# Interface mutations in a minibinder against a Clostridium tautomerase family protein

The binder covers a surface formed by a β-strand near the target's N-terminus and the largely hydrophobic face of the adjacent helix. The target is a tautomerase family protein from Clostridium, and the binder is an 82-residue minibinder. All structures and outcomes here are computed, and none has been tested experimentally.

Target sequence: MPIIKIDITPQTKEMKEKMIKKVTDELSELIQIPKEFFRIIINEVEPENFGLAGETLLKYMGEGDK

Starting binder sequence: RNKPAAFTVKLNISSDVEVYFDAEVDDDDGTVTINIIIVYKGKQPIFITIYFDPDDDKDDEDIAIKIASLLARIYSDLFDDD

In the starting model, the binder's fourth strand pairs with the target strand, with backbone hydrogen bonds joining binder F47, T49 and Y51 to target D7, K5 and I3, respectively. The binder's helix lies against the target helix. Each mutant is made from, and compared with, the best design so far, called the parent.

## The paired strand and the helix beside it

T49→V changes a binder strand residue whose backbone hydrogen-bonds to that of target K5. The mutant comes out behind in the prediction. Its position on the target is uncertain, so new contacts cannot be assigned. Valine nearly matches threonine in shape, which suggests that the hydroxyl matters, although the backbone contact does not explain why.

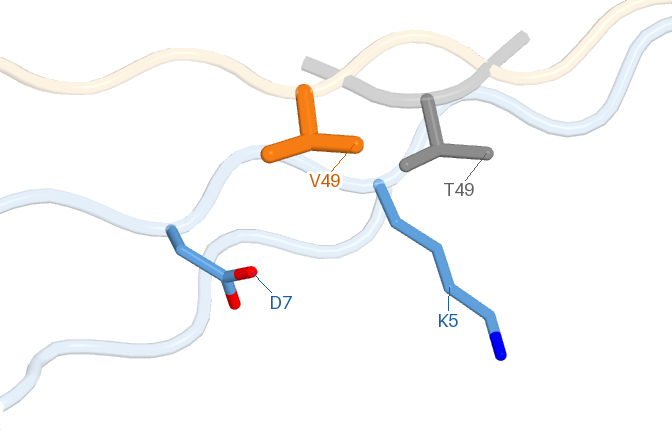
T49→V near target K5 and D7, with the old side chain in gray, the new one in orange and target residues in blue. The close-ups each come from a single predicted structure, whose polar contacts are dashed; some don't hold up in repeat predictions, and the text doesn't count them.

T49→I places a larger branched side chain at the same site opposite target K5. This is predicted to weaken binding, and no reliable binding mode emerges. Isoleucine and valine both favor strands, so strand propensity alone seems insufficient here, and the parent keeps its threonine.

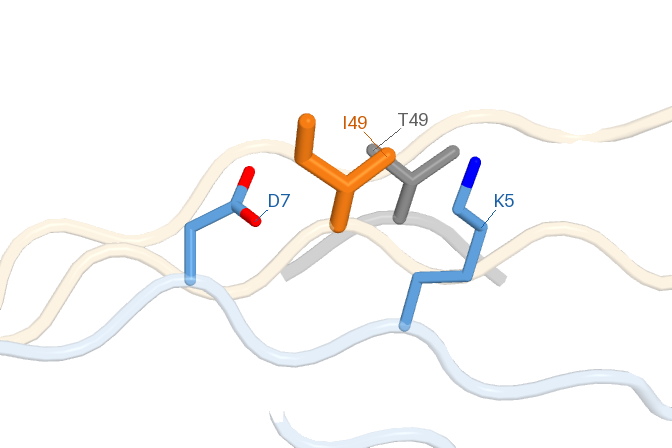
T49→I with target K5 and D7.

In the binder helix, L70→I alters a residue resting against target E26, L27 and L30. The mutation is predicted to destabilize the complex, whose geometry becomes uncertain. Branching closer to the backbone may suit both the helix and this surface less well.

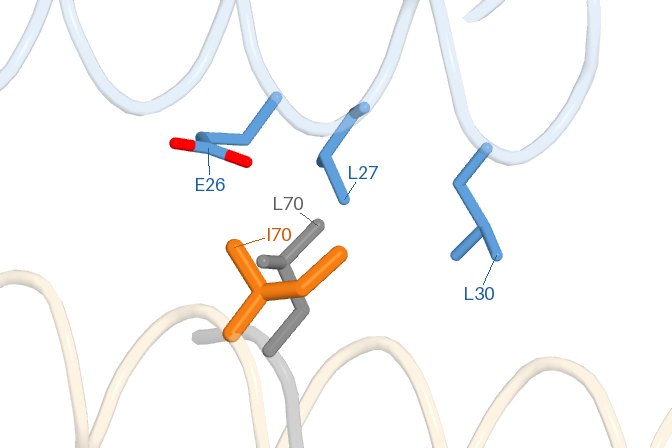
L70→I beside target E26, L27 and L30.

I50→K replaces a binder strand residue in contact with target I4. The prediction puts this mutant far behind the parent, with no dependable placement on the target. The likely cause is the cost of burying a charge where a hydrophobic side chain meets the target strand.

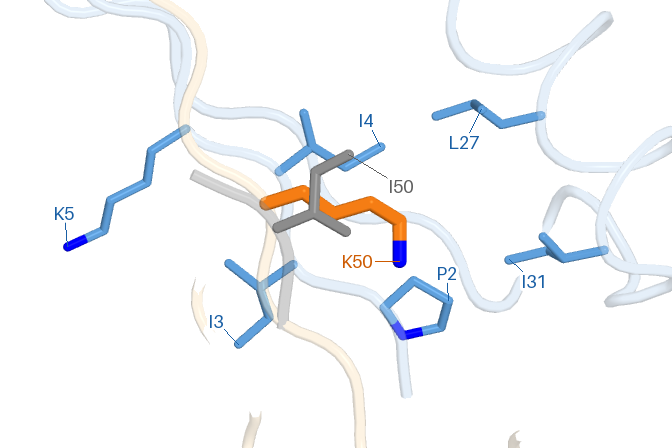
I50→K among target P2, I3, I4, K5, L27 and I31.

At the end of the binder helix, F79→N exchanges a ring touching target Q11 for a small amide. Predicted binding weakens, and the model cannot place the binder with confidence. Asparagine probably offers too little nonpolar surface.

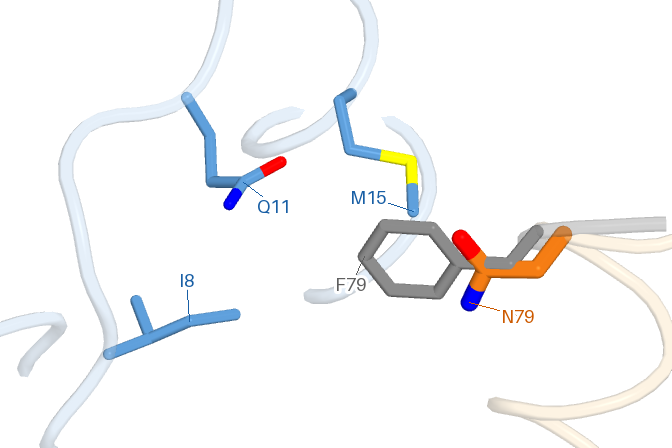
F79→N with target I8, Q11 and M15.

F79→Y instead adds a hydroxyl to the ring that meets target Q11. It comes out behind in the prediction, and its contacts are unresolved. Together with the asparagine result, this suggests that the site disfavors polar groups, even on an aromatic ring.

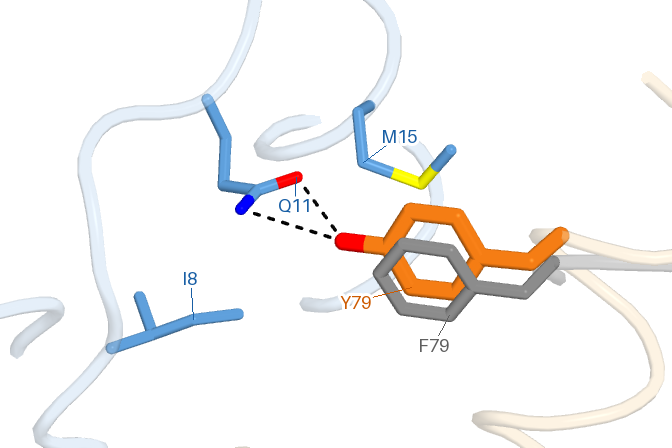
F79→Y with target I8, Q11 and M15.

## The connecting loop and the flanks of the strand pairing

K58→R affects a binder loop residue that has no persistent contact with the target. The predicted outcome is essentially unchanged, and K58 stays. Arginine also fails to engage the target, as might be expected for a conservative change outside the interface. Elsewhere, binder Q44 gains a contact with target M61 without evident benefit.

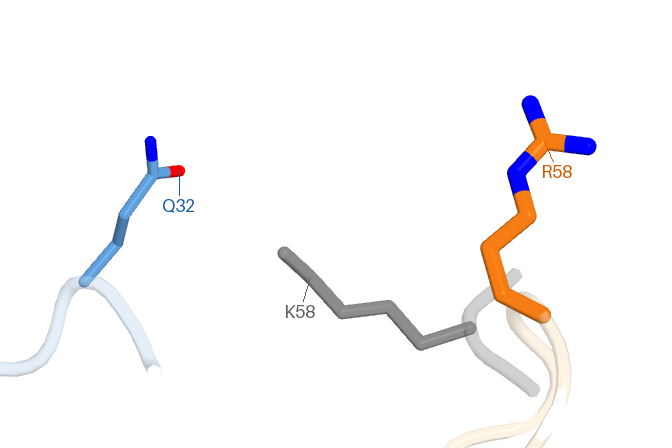
K58→R with target Q32.

F47→K replaces a binder strand residue that both lies against target D7 and hydrogen-bonds to its backbone. The mutant is level with the parent in the prediction and is not retained. Lysine keeps the backbone bond but loses the packing, while binder F79 gains contact with target M19. The backbone appears to matter more than the ring here.

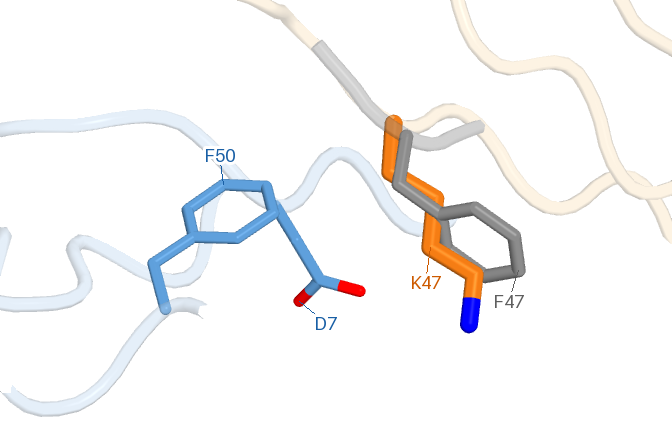
F47→K near target D7 and F50.

F52→M changes the end of the binder strand, where the ring touches target P2. This mutation is predicted to strengthen binding, and the mutant becomes the parent. Methionine itself makes no lasting target contact. However, binder F47 now meets target F50, binder D53 hydrogen-bonds to the backbone of target M1, and binder I63 reaches target I31. The effect seems indirect, with a flexible side chain perhaps letting the surrounding interface settle.

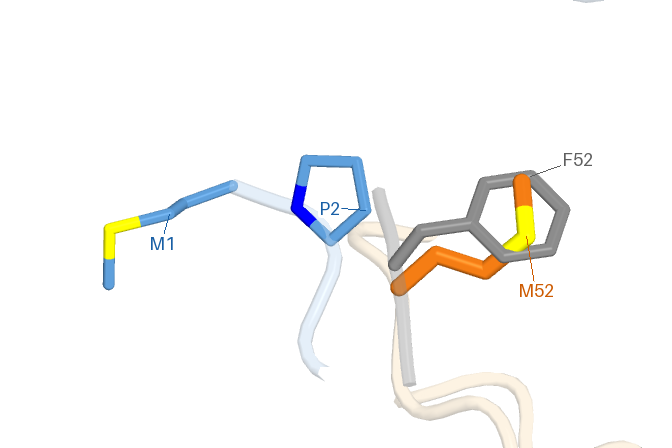
F52→M beside target M1 and P2.

## The helix end and the C-terminus

D82→Q removes the side-chain charge from the binder's last residue, which does not consistently touch the target. The prediction shows little difference, and the parent is kept. Glutamine likewise finds no stable partner in this model, which may explain the lack of effect.

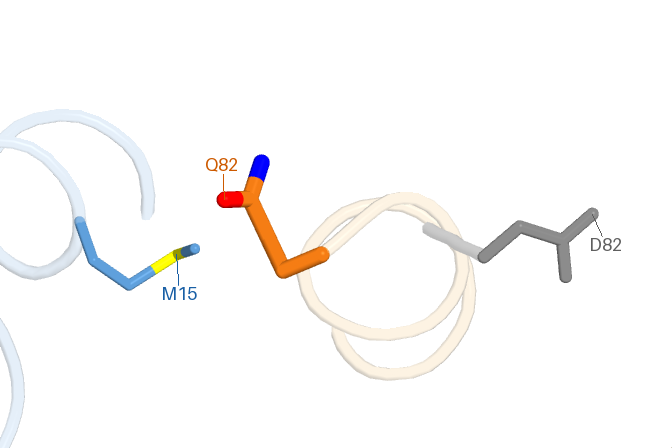
D82→Q near target M15, with the old binder superimposed on the new pose.

L78→F enlarges a binder helix residue nestled among target M15, K18, M19 and K22. It is predicted to destabilize the complex. The ring keeps the contacts with target M15, K18 and M19 but loses K22, and neighboring binder F79 separates from target I8 and Q11. The extra bulk probably disturbs the fit of the helix end.

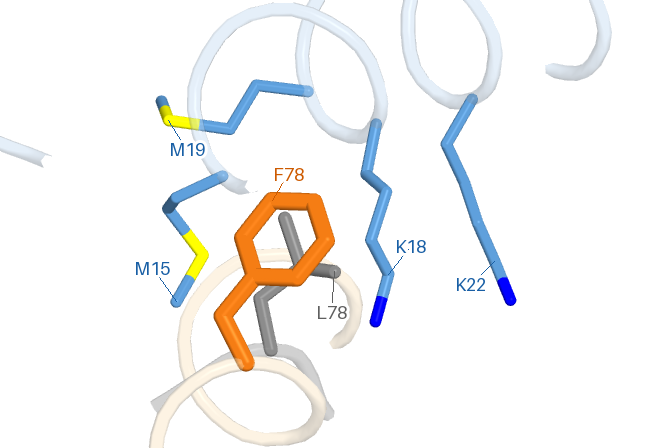
L78→F among target M15, K18, M19 and K22.

Y75→F removes the hydroxyl from a binder helix residue lacking any consistent target contact. The mutant comes out ahead in the prediction and is carried forward. Phenylalanine contacts target I6, M19 and V23, bridging the target's strand and helix. Without a hydroxyl that needs water or a hydrogen-bond partner, the ring can presumably enter this hydrophobic patch.

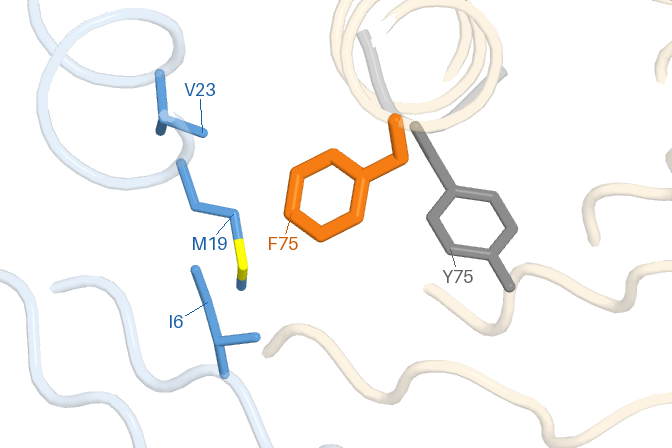
Y75→F with target I6, M19 and V23.

D82→Q is now made in the parent carrying F75, where the terminal aspartate still has no regular target partner. Here it is predicted to stabilize the complex, giving a new parent. Glutamine lies against target M15. Binder Q44 trades packing against target T9 for a hydrogen bond to it, and binder F79 shifts from target I8 and M15 to M19. The parents in the two D82→Q comparisons differ only at position 75, so F75 may seat the helix in a way that brings the terminus within reach.

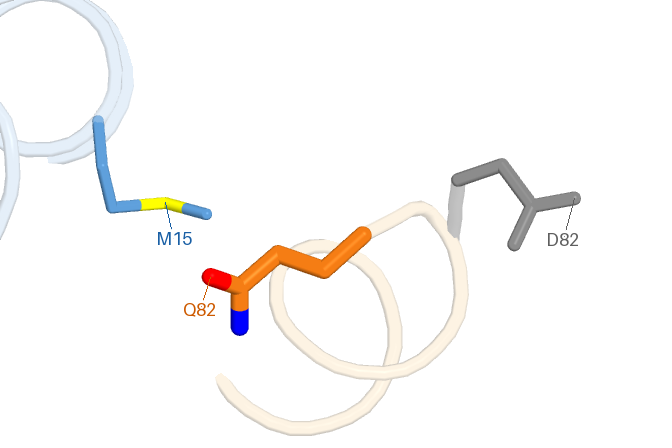
D82→Q and target M15, with the old binder overlaid on the new pose.

## Around the strand and helix contacts

D53→E lengthens the binder loop residue that hydrogen-bonds to the backbone of target M1. Predicted binding stays about the same, so D53 remains. Glutamate makes no sustained target contact, while binder F47 gains one with target L52. Either the lost hydrogen bond contributes little or the new packing offsets it.

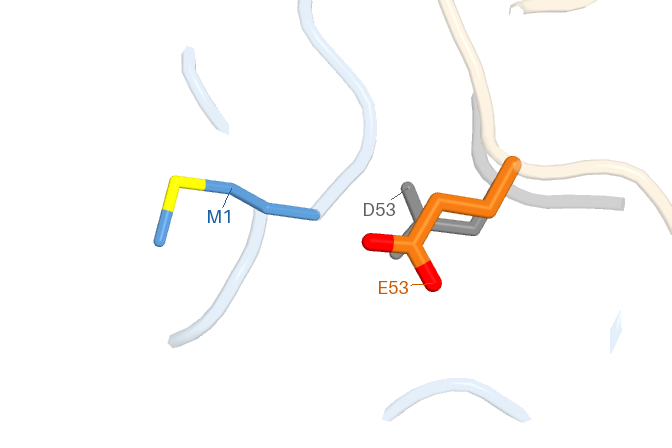
D53→E near target M1.

F75→M substitutes a flexible chain for the binder ring contacting target I6, M19 and V23. The mutant roughly ties with the parent in the prediction and is set aside. Methionine retains only target M19, but binder F79 regains target I8 and M15, possibly in compensation. Considered alongside tyrosine, this suggests that position 75 needs nonpolar character more than aromaticity.

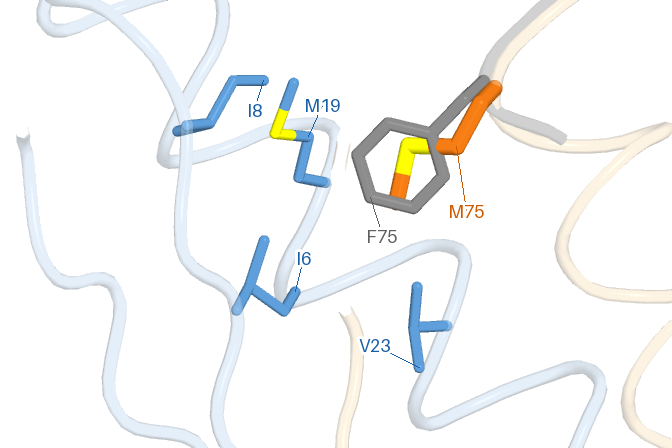
F75→M with target I6, I8, M19 and V23.

F79→E introduces a charge where the binder's ring touches target Q11 and M19. The mutation is predicted to weaken binding. Glutamate holds neither contact, and binder P45 loses target F50, although binder Q44 regains packing against target T9. As with asparagine and tyrosine, added polarity seems poorly suited to this site.

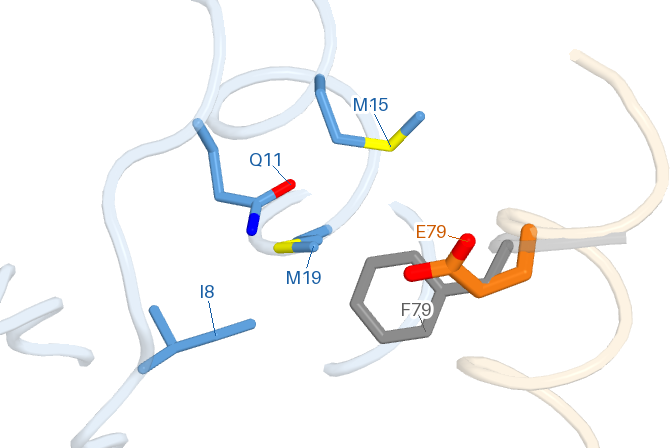
F79→E with target I8, Q11, M15 and M19.

F47→Y adds a hydroxyl to the binder strand residue that pairs with target D7 and leans on target F50. There is no appreciable change in the prediction, and the parent stands. Tyrosine preserves both interactions, consistent with the tolerance that lysine suggests at this position.

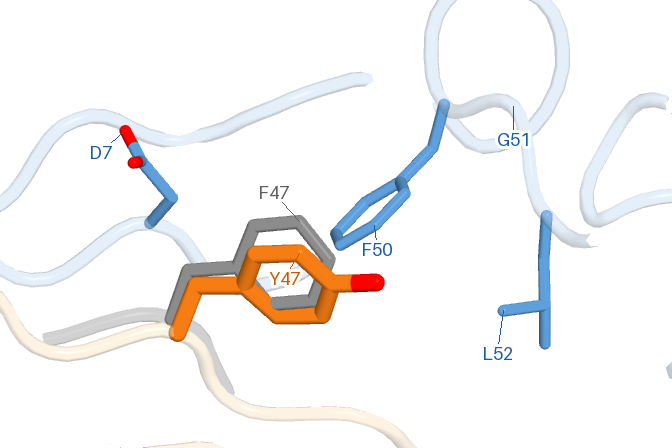
F47→Y near target D7, F50, G51 and L52.

## The whole interface

The best design carries F52→M, Y75→F and D82→Q. It comes out far ahead of the starting binder in the prediction, and its interface is modelled with confidence.

Final binder sequence: RNKPAAFTVKLNISSDVEVYFDAEVDDDDGTVTINIIIVYKGKQPIFITIYMDPDDDKDDEDIAIKIASLLARIFSDLFDDQ

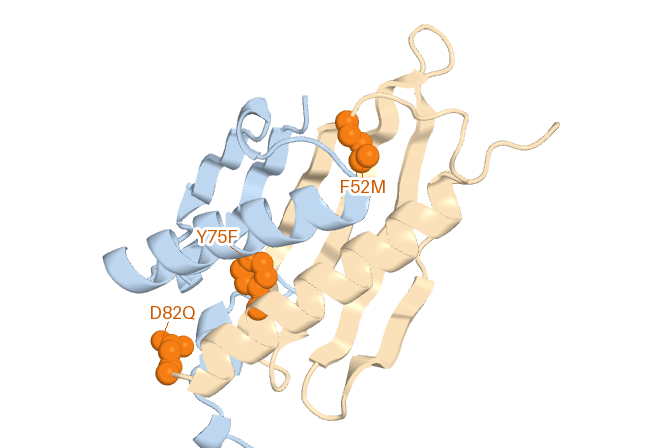
The final complex, with the target in pale blue, the binder in pale orange and side chains that differ from the start as orange spheres.

The predictions favor a binder that pairs its backbone with target I3, K5 and D7 while binder I46, I48 and I50 cover target I8, I6 and I4. On the binder strand, threonine is preferred to valine or isoleucine at 49, and methionine to phenylalanine at 52, whereas 47 accepts an aromatic residue or lysine.

Along the binder helix, nonpolar I63, I67, L70, L71, I74 and L78 cover the target helix from M15 to I31. The models favor phenylalanine or methionine at binder position 75, phenylalanine at 79 and, with F75 present, glutamine at 82. They argue against a lysine at 50 above all, and also against polar groups at 79, isoleucine at 70 and a bulky ring in place of leucine at 78.